# Antibody Fv variants against the sulfurtransferase GlpE

The target is the bacterial thiosulfate sulfurtransferase GlpE: MAKNHSPRFLEIVNSAKSRVPECTVQDVKSRRDKGEEFILIDVREDKEFNKGRIPGAIHLGKGIIERDVEQLVPDTSTLLILYCGGGFRSALAADNLQTMGYTNVISMDGGFSGWKSADYEIETE

The starting Fv, with heavy (HC) and light (LC) chains each numbered sequentially: VH: QVQLVQSGAEVKKPGSSVKVSCKASGYTFTNLTISWVRQAPGQGLEYLGYILPRSGNTNYNDKFKGRVTITADKSTSTAYMELSSLRSEDTAVYYCARLVLLGTGGSRAVWGQGTMVTVSS VL: DVVMTQSPLSLPVTLGQPASISCRSSQSVNERYANLLLYWFQQRPGQSPRRLIYKASKLDSGVPDRFSGSGSGTDFTLKISRVEAEDVGVYYCMQLHKGQLTFGQGTKLEIK

Modelled complex:
Amino acid sequence: MAKNHSPRFLEIVNSAKSRVPECTVQDVKSRRDKGEEFILIDVREDKEFNKGRIPGAIHLGKGIIERDVEQLVPDTSTLLILYCGGGFRSALAADNLQTMGYTNVISMDGGFSGWKSADYEIETE
Amino acid sequence: QVQLVQSGAEVKKPGSSVKVSCKASGYTFTNLTISWVRQAPGQGLEYLGYILPRSGNTNYNDKFKGRVTITADKSTSTAYMELSSLRSEDTAVYYCARLVLLGTGGSRAVWGQGTMVTVSS
Amino acid sequence: DVVMTQSPLSLPVTLGQPASISCRSSQSVNERYANLLLYWFQQRPGQSPRRLIYKASKLDSGVPDRFSGSGSGTDFTLKISRVEAEDVGVYYCMQLHKGQLTFGQGTKLEIK
Repeated sequence: MAKNHSPRFLEIVNSAKSRVPECTVQDVKSRRDKGEEFILIDVREDKEFNKGRIPGAIHLGKGIIERDVEQLVPDTSTLLILYCGGGFRSALAADNLQTMGYTNVISMDGGFSGWKSADYEIETE
Repeated sequence: QVQLVQSGAEVKKPGSSVKVSCKASGYTFTNLTISWVRQAPGQGLEYLGYILPRSGNTNYNDKFKGRVTITADKSTSTAYMELSSLRSEDTAVYYCARLVLLGTGGSRAVWGQGTMVTVSS
Repeated sequence: DVVMTQSPLSLPVTLGQPASISCRSSQSVNERYANLLLYWFQQRPGQSPRRLIYKASKLDSGVPDRFSGSGSGTDFTLKISRVEAEDVGVYYCMQLHKGQLTFGQGTKLEIK
């Protein structure tokens, strides 16, 4: 199903993307293959996460990540890579985490859709 | 191969301090926390605190009320734990560990060999 | 403060028989996060501890599939389907909460 984003939504996403570091799906794959450590966070909805995810991702939905992230990740310098379906929700979430004082937050552009299109491994259980 | 190698056993008097070192090799020292855990003779495991070497940020078990100081030297890939105002109940084996609790990179948890600290008059 | 309570503290088991160790946290956490925050460690005689299970149920690399973990909320269980001689040691549950690590008292598993 093709996605049409509303103009007002795109406005805030593009604003967030101007402040948030981004990486590619290939960069995340490369980091994993090299054994680099980071915390990978899936910000999609419960139903999306339950259907499949990038291996090793922890789930903090976009609607609750700001409330709950400190419970899991109290050190604000920890490398966090956030992803969603396409890279829009994760950019918004990453922007908010930066405002909360997280200094090492990256949004993966292309999201889970890009990950699947690259034929990289997914986790379904 | 990932290793955490700790300094040797120590005998200390009550009221003094001890500083245990933990030298890391085989991985990027700055990327992962080093935790400190102790075990009194015949007893269980007790958390002391951790450090993320990249930032120097620490987290401490409140039980020790500032008696514990954890530091890291990035140039030597070495973490340190200092325990002050020693008491006899601080007699224990002190471990450093790379526990990798929420990481996604596939790194294994690794423990140092332990350092016996004996506090006696 | 979080308190982790294990039961039993001593567990004699006949070789080849199952074993079960329970762990209860004094602090209730959201069920969504409870499993992410619960770990099991094994300490064989004379050795440093090793991580056995993470995320309450995921086996660490090199851990035999006769080990399993389950539970949620405040109640967690480690099971061994068939105890082998190499399983002798002390087993600790541990909860991560806001950067604090709390270990249970330990369960000493012995062969009868």

Every structure and binding outcome here is a computed prediction, not a measurement.

## HC CDR2 and LC CDR3

The first design combines HC L52Q and LC K98L. HC L52 rests against target D75, while LC K98 only grazes target Q71 and P74. The pair raises predicted affinity and becomes the baseline. Both new residues keep the same contacts, and LC R32 gains a hydrogen bond to target H59. The contacts do not show which replacement helps.

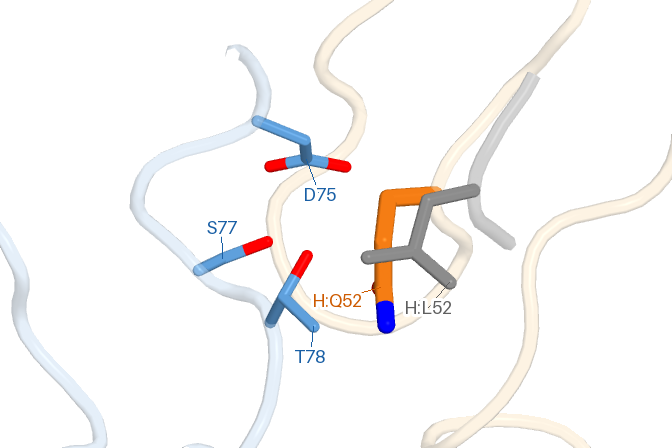
HC L52Q beside target D75, S77 and T78, with the old side chain gray, the new one orange and target residues blue. The close-ups each come from a single predicted structure, whose polar contacts are dashed; the description keeps to bonds found in a majority of the models.

## HC CDR3 and LC CDR1

HC L102K/S107N replaces a leucine packed against target I39 and L72 and a serine hydrogen-bonded to the target G35 backbone. Calculations indicate that the pair strongly disfavors complex formation. No reliable pose emerges, but placing a charge against nonpolar side chains is a plausible cost.

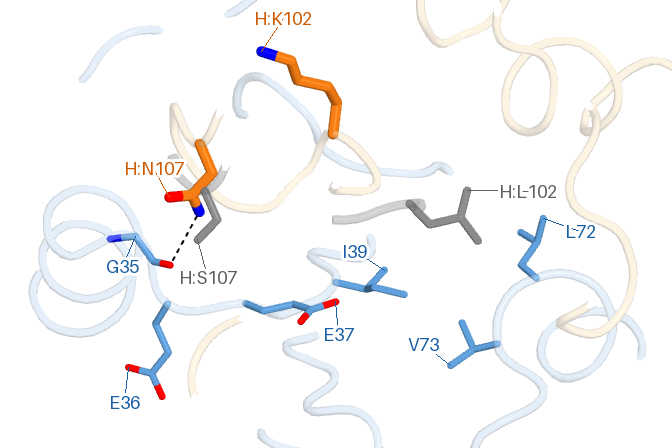
HC L102K/S107N with target G35, E37, I39 and L72.

HC G105L adds a side chain where glycine skims target E36, E37 and F38. The predicted result is essentially unaffected binding, so the baseline stands. The leucine meets target P55 and G56, and HC N31 engages target K34 and G35, but HC T104 loses its hydrogen bonds to target R32 and F38. These gains and losses may cancel.

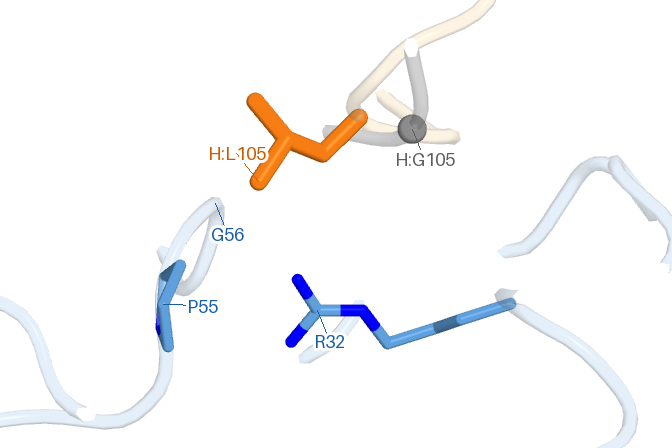
HC G105L near target R32, P55 and G56, with the old binder laid onto the new pose.

LC Y33R replaces a tyrosine that lies against target L60, D68 and L72 and hydrogen-bonds to D68. In the model, it renders the binder far less potent, with no dependable pose. Although arginine could pair with target D68, it probably cannot reproduce the ring's fit against the leucines.

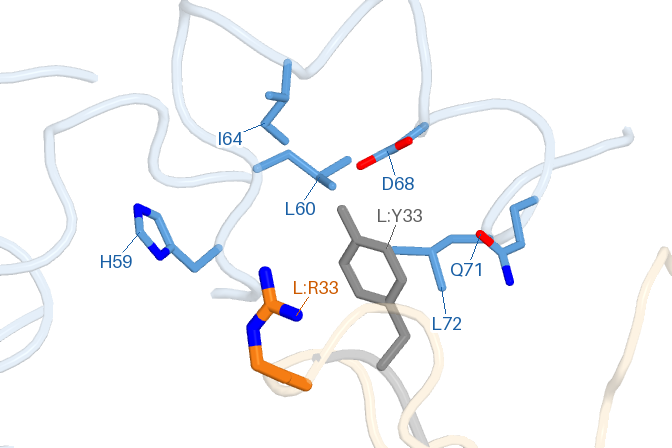
LC Y33R laid onto the earlier pose, near target L60, D68 and L72.

HC S107L and LC L36G alter the serine bonded to target G35 and a leucine touching target I58 and L72. Together they are predicted to be highly detrimental to binding. The complex cannot be modelled with confidence; the loss of the hydroxyl, the nonpolar packing or both could be responsible.

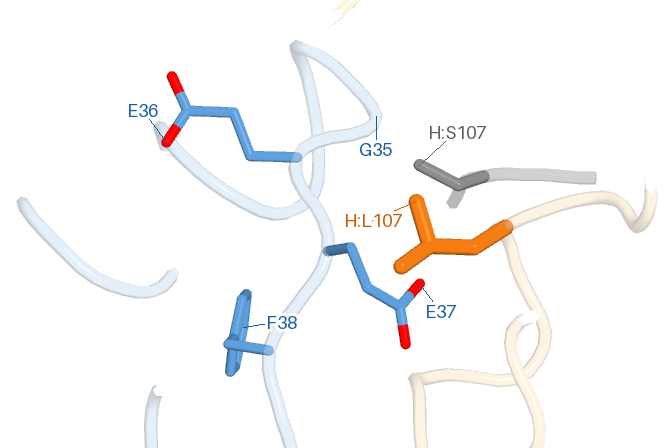
HC S107L laid onto the earlier pose, beside target G35, E36, E37 and F38.

HC T104V changes a threonine that contacts target L40 and G56 and hydrogen-bonds to target R32, F38 and L40. By the model's reckoning, this design binds more strongly, and it becomes the baseline. Of those hydrogen bonds, valine keeps only the backbone pairing with target F38, but it packs against F38 as well as L40 and G56. Elsewhere, HC N31 gains contacts with target K34 and G35, while HC S107 and LC R32 each lose a hydrogen bond. Valine is close to threonine in shape, so this site appears to prefer a methyl group to a hydroxyl.

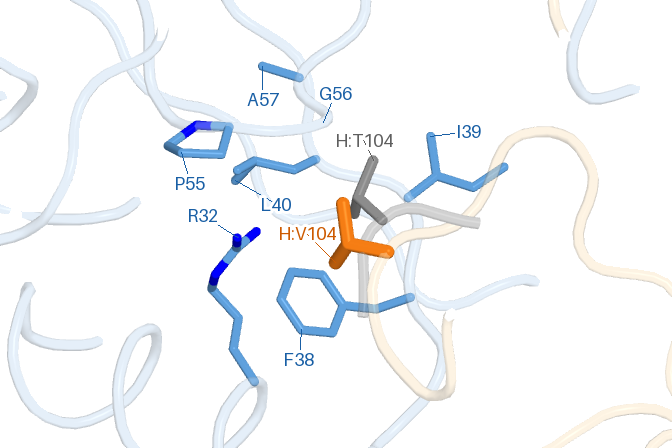
HC T104V among target R32, F38, L40 and G56.

## HC CDR1, HC CDR3 and the LC loops

The next design pairs HC T33E with LC L98K. HC T33 hydrogen-bonds to target E37 through both backbone and side chain, and LC L98 leans on target Q71. The prediction is poorer binding. The lysine still touches target Q71, but the glutamate has no stable contact, and HC N31 loses its hold on target K34, G35 and E36. Repulsion from target E37 is a likely cause, though neither replacement is tested alone.

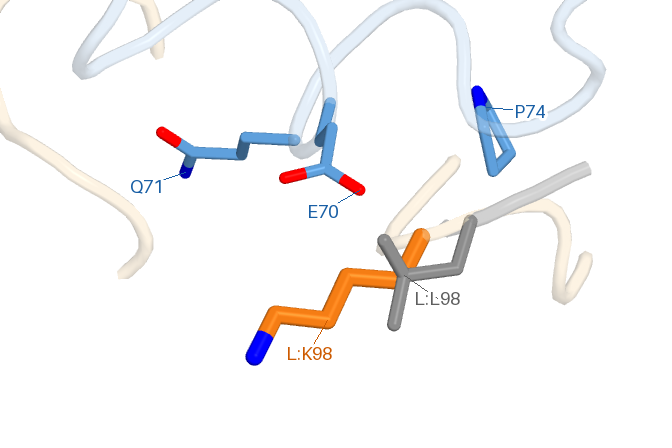
LC L98K beside target E70, Q71 and P74.

HC V104K and LC L36N replace the valine against target F38, L40 and G56 and the leucine against target I58. The pair is expected to leave the binder much less potent than the baseline. No trustworthy pose results. Both sites trade nonpolar side chains for charged or polar ones, which are presumably costly to remove from water.

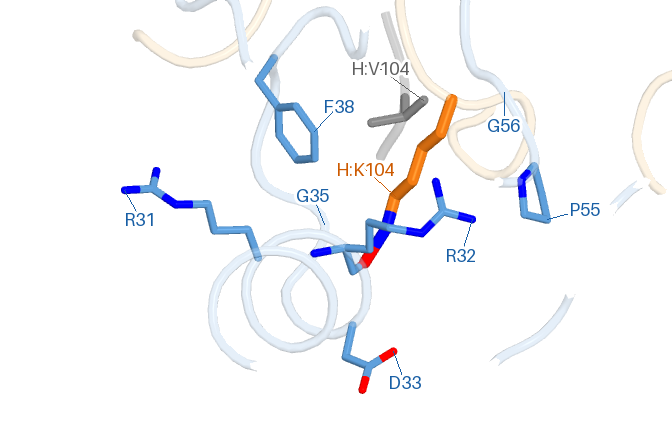
HC V104K near target R32, F38, P55 and G56.

HC L102H and LC L37W exchange leucines that both touch target L72, with HC L102 also reaching target I39. This combination is predicted to be severely detrimental to binding. The histidine contacts target E37 and I39, the tryptophan covers target I39 and L72, and HC V104 loses its backbone pairing with target F38. The rings may crowd the shared patch and displace HC CDR3, a cost that new hydrogen bonds elsewhere apparently do not repay.

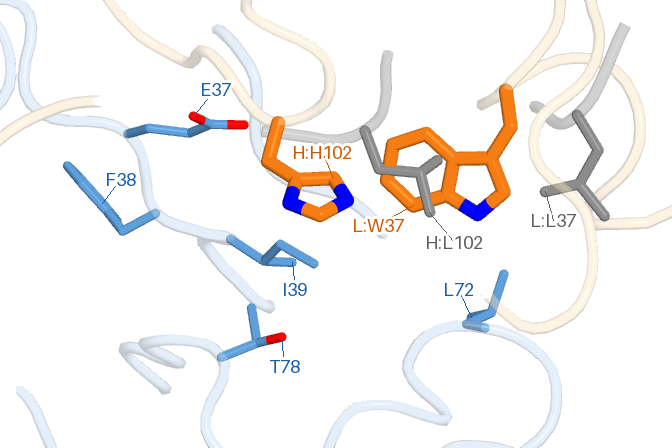
HC L102H and LC L37W with target E37, I39 and L72.

HC L32H/L102V replaces one leucine lying against target E37 and another spanning target I39 and L72. The model rates this design a weaker binder than the baseline. The histidine adds a hydrogen bond to target E37, but the valine touches target I58 in place of I39 and L72, and HC N31 loses contacts. Valine may be too short to span the patch as leucine does.

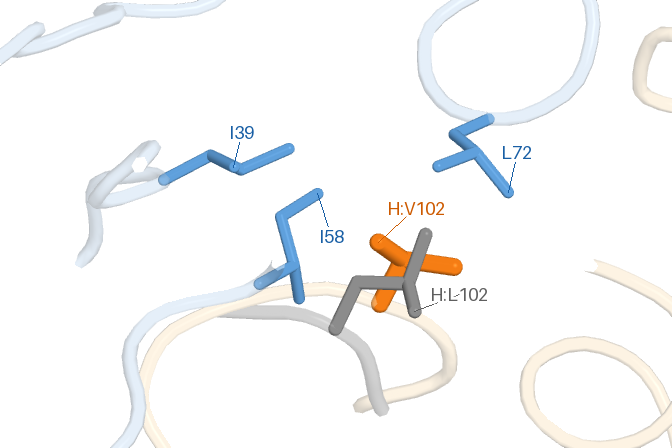
HC L102V with target I39, I58 and L72.

HC G105S and LC N30D change residues at the margin: the glycine brushes target G35 and E36, and the asparagine brushes target D68 and Q71. On balance, computed binding is about the same, and neither is kept. The serine finds no lasting partner, and the aspartate sits near the like-charged target D68. LC R32 loses its salt bridge to target D46 and approaches target R67, while LC Y33 gains contact with target Q71. The contacts do not readily explain why these charge changes are tolerated.

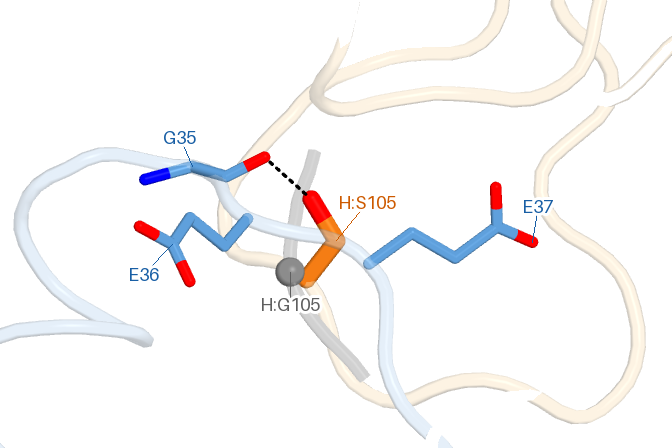
HC G105S near target G35, E36 and E37.

HC N31D replaces an asparagine that hydrogen-bonds to the target K34 backbone, packs against target G35 and E36, and pairs backbones with target E37. Calculations indicate that it disfavors complex formation. The aspartate makes only glancing contact with target E36 and E37, and HC T33 loses its hydrogen bonds to E37. Because size hardly changes, repulsion by the target's glutamates and loss of the amide donor are the likely reasons.

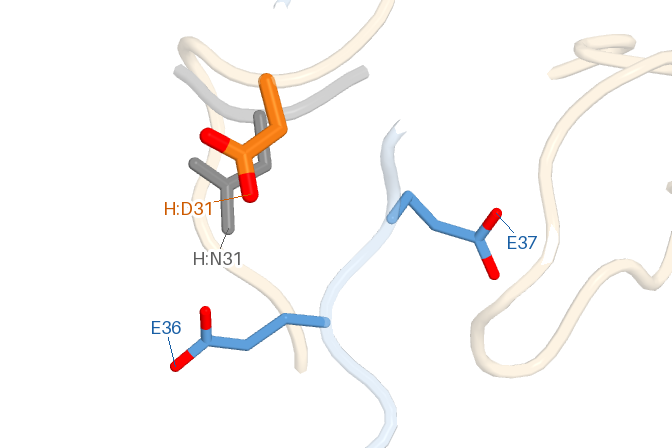
HC N31D near target E36 and E37, with the old binder laid onto the new pose.

LC Y33T/G99R changes the tyrosine on target L60, D68 and L72 and a glycine that scarcely reaches target P74. The modelled outcome is much poorer binding. The threonine touches target Q71 and L72 but not L60 or D68, while the arginine packs against target P74 and bonds to its backbone. Taken with LC Y33R, this suggests that the tyrosine's combination of ring and far-reaching hydroxyl is hard to replace.

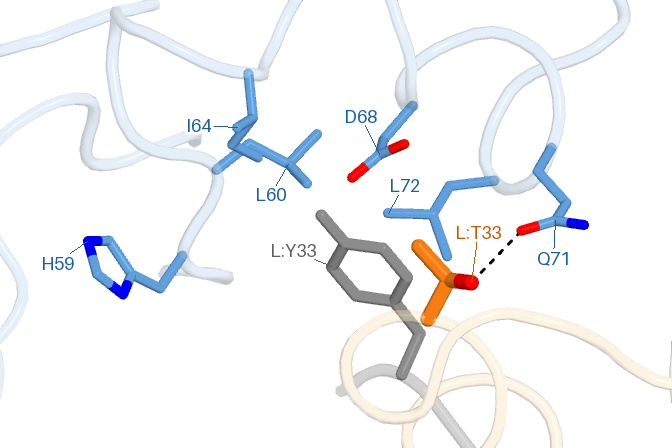
LC Y33T among target L60, D68, Q71 and L72.

HC N31Y and LC L98Q replace the asparagine running along target K34 to E37 and the leucine on target Q71. The pair is predicted to leave the binder about equally potent, and it is not carried forward. The tyrosine keeps the backbone pairing with target E37 and trades the hydrogen bond to target K34 for packing, while the glutamine makes only faint contact. HC position 31 thus seems able to accommodate a large neutral side chain.

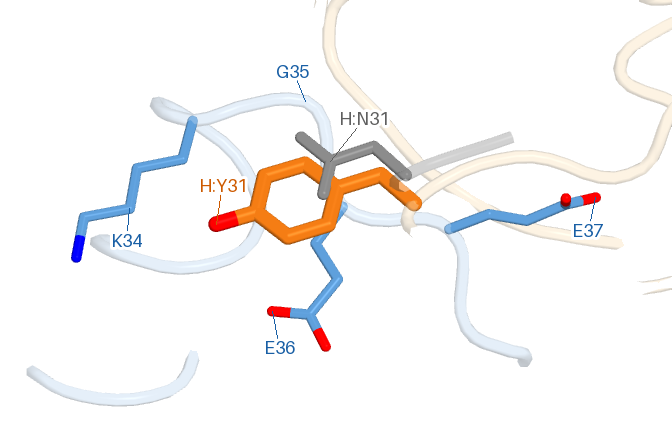
HC N31Y along target K34, G35, E36 and E37.

HC N31Y/L32H changes the same asparagine together with the neighboring leucine, which rests on target E37. By the model's estimate, this design is a stronger binder, and it becomes the baseline. The tyrosine packs against target E36 and retains the backbone pairing with E37. The histidine also touches target E37 and hydrogen-bonds to the target G35 backbone. HC N57 gains a bond to target D75 and HC V104 reaches target R32, while HC T33 loses its side-chain bond to target E37. Each replacement appears earlier with a different partner and no gain, so they may cooperate, or those partners may mask a benefit.

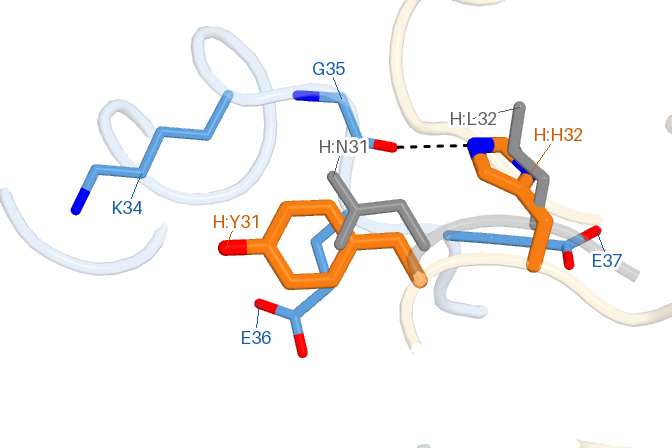
HC N31Y/L32H along target K34, G35, E36 and E37.

## The whole interface

The best design carries HC N31Y/L32H/L52Q/T104V and LC K98L. Its interface is modelled with confidence, and it is predicted to bind far better than the starting Fv.

Its sequence is: VH: QVQLVQSGAEVKKPGSSVKVSCKASGYTFTYHTISWVRQAPGQGLEYLGYIQPRSGNTNYNDKFKGRVTITADKSTSTAYMELSSLRSEDTAVYYCARLVLLGVGGSRAVWGQGTMVTVSS VL: DVVMTQSPLSLPVTLGQPASISCRSSQSVNERYANLLLYWFQQRPGQSPRRLIYKASKLDSGVPDRFSGSGSGTDFTLKISRVEAEDVGVYYCMQLHLGQLTFGQGTKLEIK

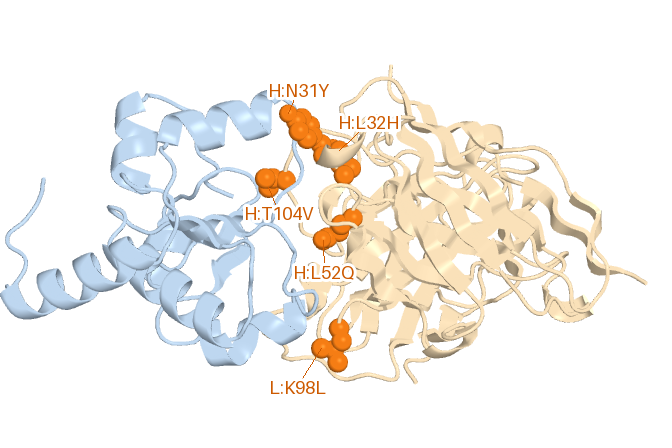
The final complex, with the target pale blue, the binder pale orange and side chains that differ from the start as orange spheres.

The predictions favor well-fitted nonpolar side chains on the target's hydrophobic surface. HC V104 lies against target F38, L40 and G56, while leucines at HC 102, LC 36 and LC 37 cover target I39, I58 and L72. LC Y33 extends this packing to target L60 and hydrogen-bonds to target D68. Single replacements support the valine and tyrosine, whereas evidence for the leucines comes from paired changes.

Along the target's acidic G35 to E37 loop, the predictions favor uncharged residues that preserve backbone hydrogen bonds, here HC Y31, H32 and T33. Polar HC Y50, Q52 and N57 meet target D75, S77 and T78. HC R54, LC R32 and LC K58 form salt bridges with target E36, D46 and E123, respectively, although no design replaces them. HC 105 appears tolerant of change.

The predictions argue against acidic residues at HC 31 and probably HC 33, and against losing the LC Y33 ring. They also disfavor designs that put charged, polar or differently sized side chains in place of the central leucines, or lysine at HC 104.